Designing a minibinder against a Rhodococcus DUF7213 family protein

The target is a DUF7213 family protein from Rhodococcus, possibly just one domain of it.

Target sequence: MGERLDRAYEQLDAAIKELTTAADEAEGTQEAWIVSHYALVVGQQRFTDEGTVDSTQYLALPFGGPLTYSIKGLLSEIPELIGQTEEADLE

The site is an exposed strand edge with helices alongside, and the starting binder is a 90-residue miniprotein.

Starting binder: SRKKRAVARQQRLAERMAQAARDAVERVNASGKLPEVKVDVAYKVTPDPDDENEANVEFLAKLSGSISPSEMSAVMAELIDALVAVLDNN

The binder's second strand pairs through backbone hydrogen bonds with the target stretch from S55 to G65. Its second helix lies against target Q57 and the helix spanning K72 to P79, while its first helix touches target F63. All structures and outcomes here come from structure prediction, so real binding may differ. Mutated positions are always the binder's, and each mutant is made from the running best and compared with it.

The first mutant changes M to I at position 76, A to E at 77 and N to L at 90, and the modelled interaction gets weaker. Originally, M76 rests on target Q57 and L59, A77 sits against target P79, and N90 only grazes the target. The mutant cannot be placed with confidence, so there are no new contacts to examine. A shorter, branched side chain at 76 or a charge beside the proline could be responsible.

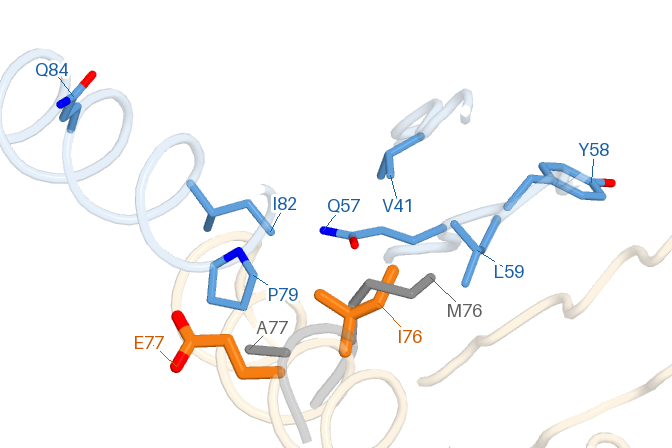
M to I at 76 and A to E at 77 near target Q57, L59 and P79, with old side chains gray, new ones orange and target residues blue. Each close-up shows one of several predicted models, with close polar atoms joined by dashes; only those that persist from model to model count as bonds in the text.

L to Q at position 63 leaves predicted binding about the same. Both residues make a backbone hydrogen bond with target Q57, which needs no particular side chain. The starting design remains the running best.

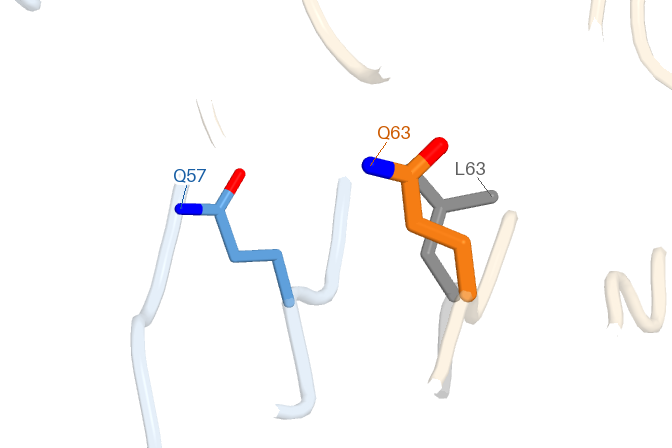
L to Q at 63 beside target Q57.

Pairing Q to K at position 10 with S to N at 64 makes no real difference to the prediction. Position 10, in the first helix, only brushes the target either way. On the strand, N64 replaces serine's packing on target T56 with hydrogen bonds to T56 and the S55 backbone. These may only repay the cost of taking the amide out of water. Neither mutation is kept.

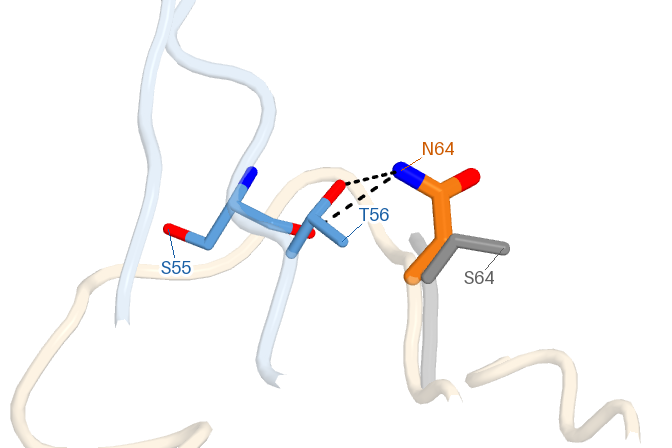
S to N at 64 with target S55 and T56.

F to W at position 59, midway along the pairing strand, is predicted to strengthen binding. Tryptophan keeps phenylalanine's backbone bond and packing with target L61 and also reaches target L59. The larger ring probably covers more of this hydrophobic patch, outweighing lost contacts elsewhere, including the backbone bond from binder A55 to target G65. This becomes the running best.

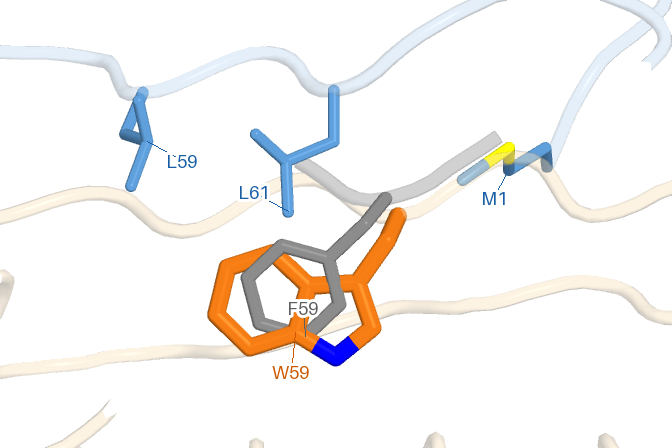
F to W at 59 with target M1, L59 and L61.

Changing I to R at position 67 and D to H at 88 gives a predicted loss. The loop residue at 67 keeps its backbone bond to target S55. H88, late in the second helix, still touches target K72 but lacks aspartate's salt bridge. Losing that charge pair is a plausible cause, though the arginine may contribute. Both are dropped.

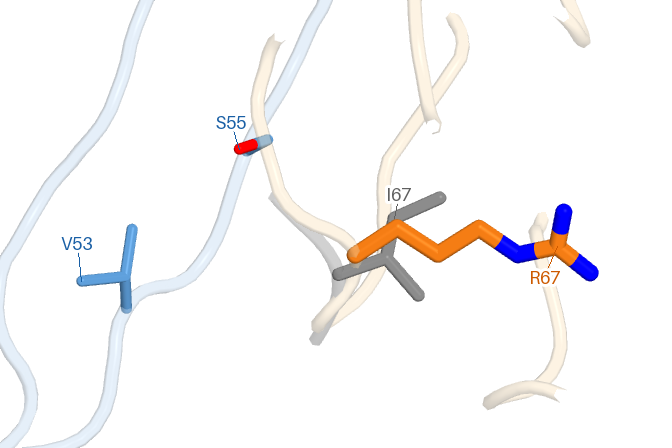
I to R at 67 near target V53 and S55.

With E to H at position 58 and L to Q at 63, predicted binding is stronger. E58 puts a negative charge close to target D6. Histidine removes that repulsion, stays against target M1 and Y9, and hydrogen bonds to target D13. Q63 adds packing on target Q57, and the backbone of binder W59 gains a bond to target Y9. Since Q63 alone was neutral earlier, histidine is the likelier source of the gain. Both mutations enter the running best.

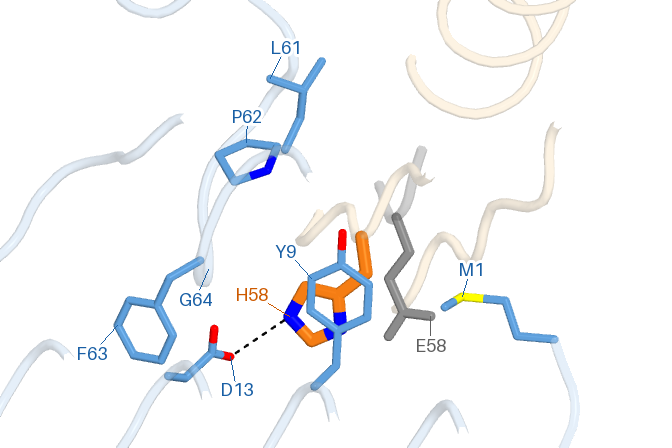
E to H at 58 with target M1, Y9, D13 and F63.

N to Y at position 56 together with L to Y at 83 is predicted to weaken binding. Both original residues make only marginal contact, whereas Y56 on the strand lies against target G65 and Y83 on the helix meets target L59 and L75. However, binder H58 loses its bond to target D13, and binder K44 and L60 lose packing on target D6 and L5. The added bulk may shift the binder, and the pair is discarded.

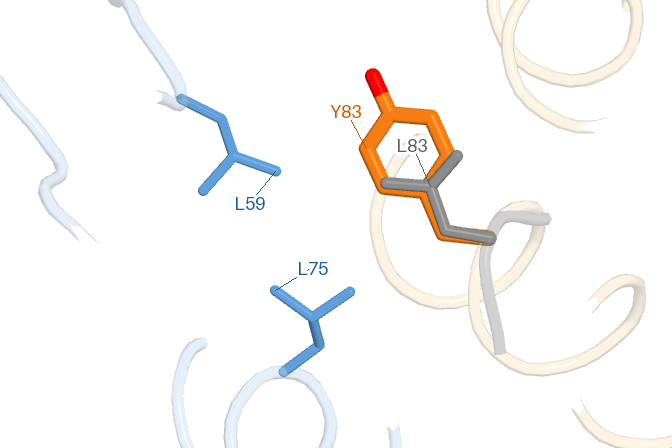
L to Y at 83 with target L59 and L75.

Predicted binding holds level with E to V at position 54, in the loop before the pairing strand. Glutamate has no steady contact in the running best, and valine only skims target G64 to P66, so this position seems peripheral. E54 stays.

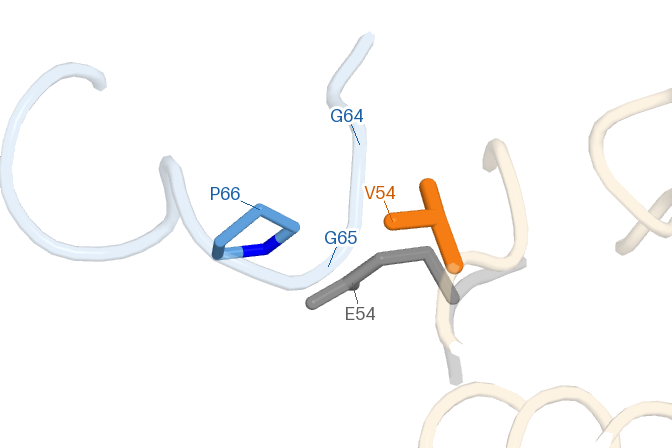
E to V at 54 near target G64, G65 and P66.

The modelled interaction gets weaker with V to I at position 57. Valine only grazes target L61 and P62, while isoleucine packs against target F63 and forms a backbone bond with it. Those local contacts do not explain the loss. It may arise farther away, where binder H58, S73 and A77 lose packing on target M1, I82 and P79, respectively. The mutation is not kept.

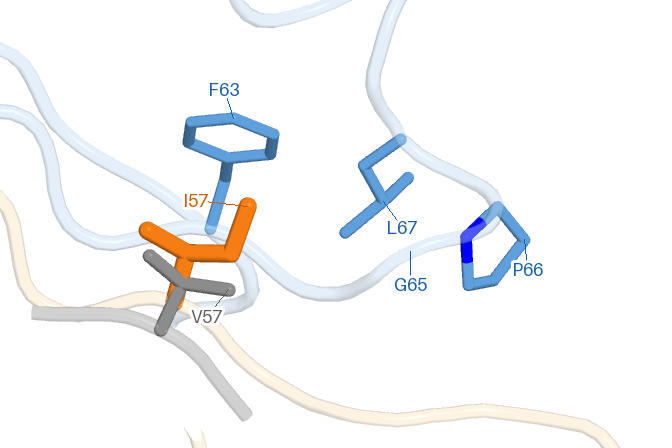
V to I at 57 with target F63, G65, P66 and L67.

L to E at position 87, near the end of the second helix, is a predicted loss. Leucine rests on target K72. Glutamate touches target T68, I71 and K72 and hydrogen bonds to the backbone there, but makes no salt bridge with the lysine. Binder A77 and V84 also lose contacts. Partly burying an unpaired charge may cost more than the new bonds return, and L87 stays.

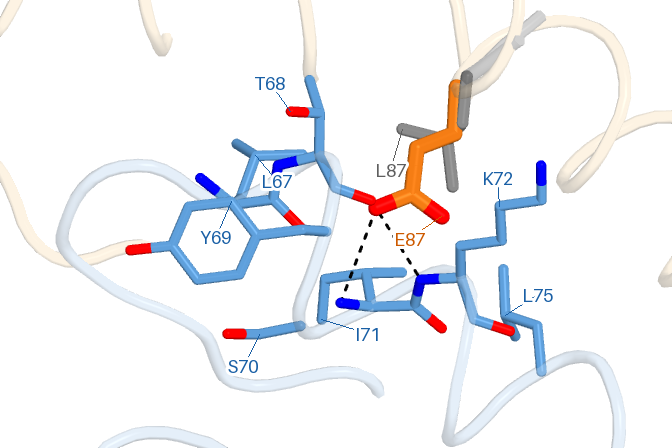
L to E at 87 with target T68, I71, K72 and L75.

The next mutant combines L to W at position 60, S to W at 66 and P to Y at 69, and predicted binding is much weaker. W60 meets the same target residues as leucine: L5, Y58 and A60. In the loop, W66 exchanges serine's hydrogen bond to target D54 for broad packing, while Y69 at the start of the helix contacts target G43 and Q45 instead of S55. Binder W59 also loses its bond to target Y9. So much aromatic bulk may disturb the fit, but no single mutation can be blamed, and none is kept.

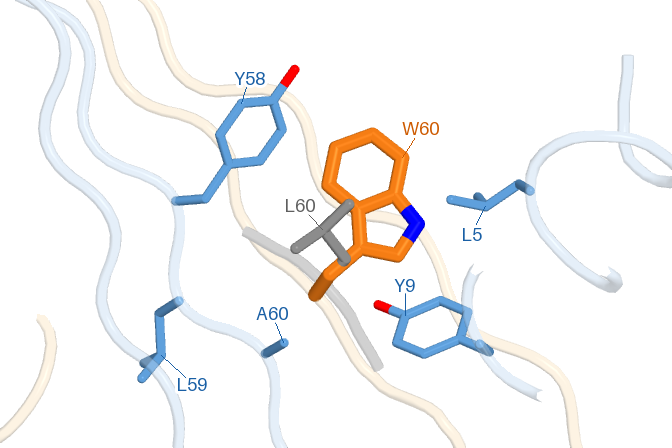
L to W at 60 with target L5, Y9, Y58 and A60.

Q to L at position 63, M to L at 72 and M to A at 76 together weaken the modelled interaction. L63 retains only the backbone bond to target Q57, and L72 extends its packing from Q57 to target S55 and T56. A76 gives up methionine's contacts with target L59 and I82 and hardly reaches Q57. A gap left by that long side chain is a reasonable suspect. The running best is unchanged.

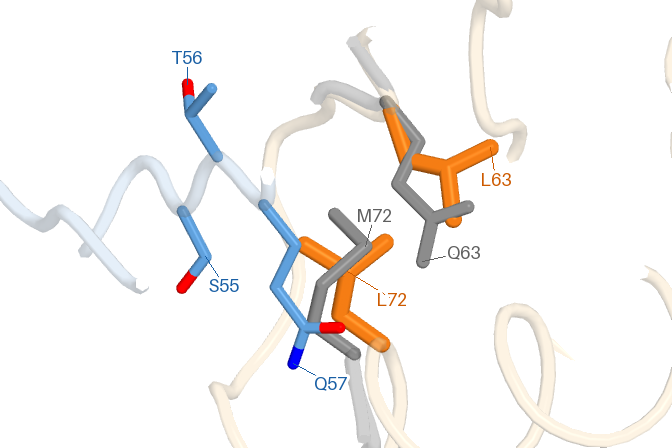
M to L at 72 and Q to L at 63 with target S55, T56 and Q57.

In the first helix, L to I at position 13 and M to E at 17 bring a large predicted loss. L13 has no steady target contact in the running best and M17 only brushes target L61, yet the mutant has no reliable binding arrangement. Direct contacts explain little here. The mutations may disrupt the binder's own packing or put a charge into nonpolar surroundings, and both are dropped.

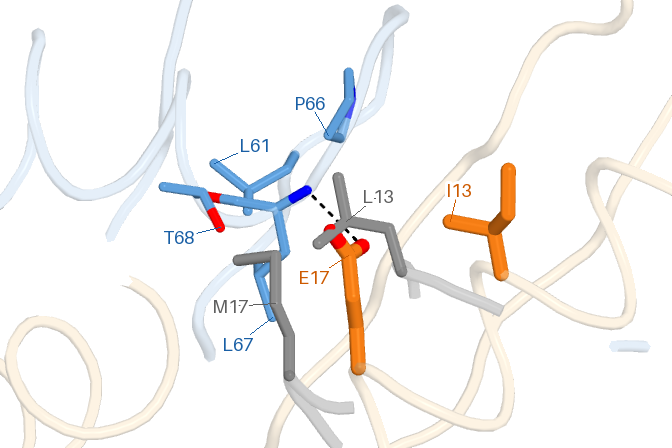
M to E at 17 and L to I at 13 near target L61, P66, L67 and T68.

V to T at position 57, S to N at 73 and I to A at 80 give a predicted gain. T57 makes the backbone bond and packing with target F63 that valine lacks in the running best, although isoleucine did so too and lost. N73 keeps serine's hydrogen bond to target Q57 and adds one to the target I82 backbone. A80 retains target I78 but gives up L75 and P79, while binder M76 now reaches target V41. The helix may be seated better, but the credit cannot be divided. All three join the running best.

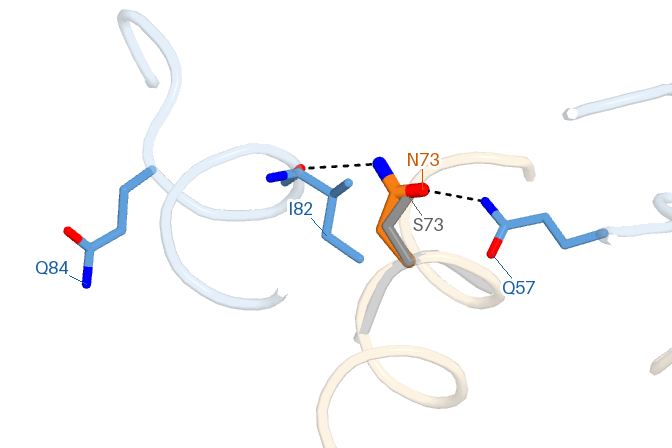
S to N at 73 with target Q57, I82 and Q84.

Reverting Q to L at position 63 leaves the modelled interaction essentially unchanged. Side-chain packing on target Q57 disappears but the backbone bond persists, again suggesting that the main chain matters most here. Q63 stays.

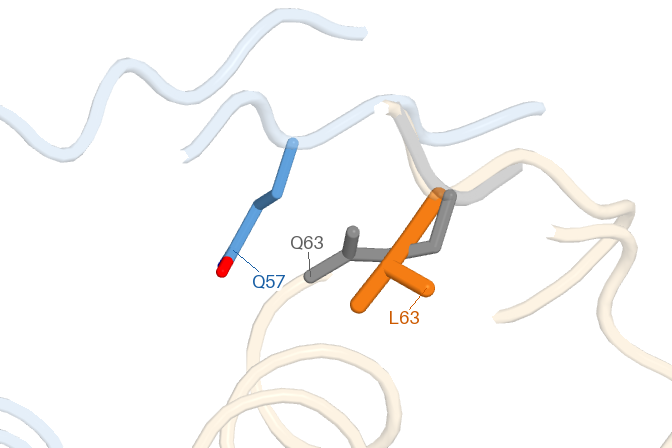
Q to L at 63 beside target Q57.

H to L at position 58 with W to F at 59 is predicted to weaken binding greatly. Leucine still touches target M1 and Y9 but cannot hydrogen bond to D13. F59 keeps its hold on target L61 but loses L59, F63 and the backbone bond to Y9. This fits the earlier gains at both positions, though their shares of the loss are unknown. Neither mutation is kept.

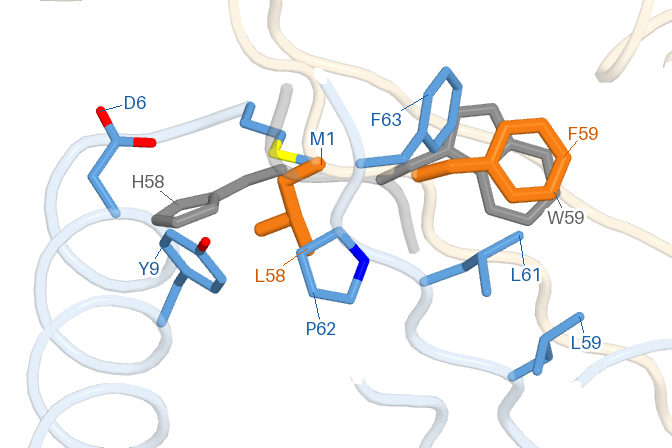
W to F at 59 and H to L at 58 with target M1, Y9, L59, L61 and F63.

The best design overall carries T57, H58, W59, Q63, N73 and A80. Its predicted binding is much stronger than the starting design's, and its interface is modelled with confidence.

Final binder: SRKKRAVARQQRLAERMAQAARDAVERVNASGKLPEVKVDVAYKVTPDPDDENEANTHWLAKQSGSISPSEMNAVMAELADALVAVLDNN

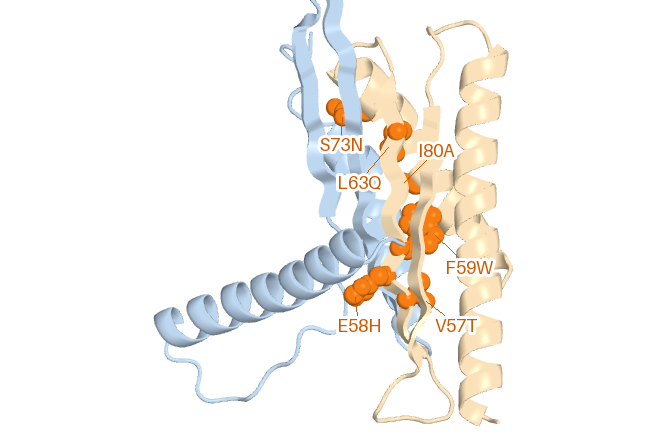
The final complex, with the target pale blue, the binder pale orange and side chains that differ from the start as orange spheres.

For this target, the predictions favor a binder strand paired along the exposed edge, with a large aromatic at 59 covering target L59, L61 and F63. Tryptophan there is the one gain shown by a lone mutation. Position 58 appears to suit a non-acidic hydrogen bonder such as histidine, facing target D6 and D13. Position 63 accepts leucine or glutamine, and 54 accepts glutamate or valine. T57, N73 and A80 are supported only as a set.

On the second helix, the predictions favor a hydrophobic leucine at 87 and, less certainly, a long methionine at 76 and an aspartate at 88 to pair with target K72. They argue against isoleucine at 57, glutamate at 87, replacing L13 and M17 together, and adding several bulky aromatics at once. Extra contacts at one position are a poor guide when others are lost elsewhere.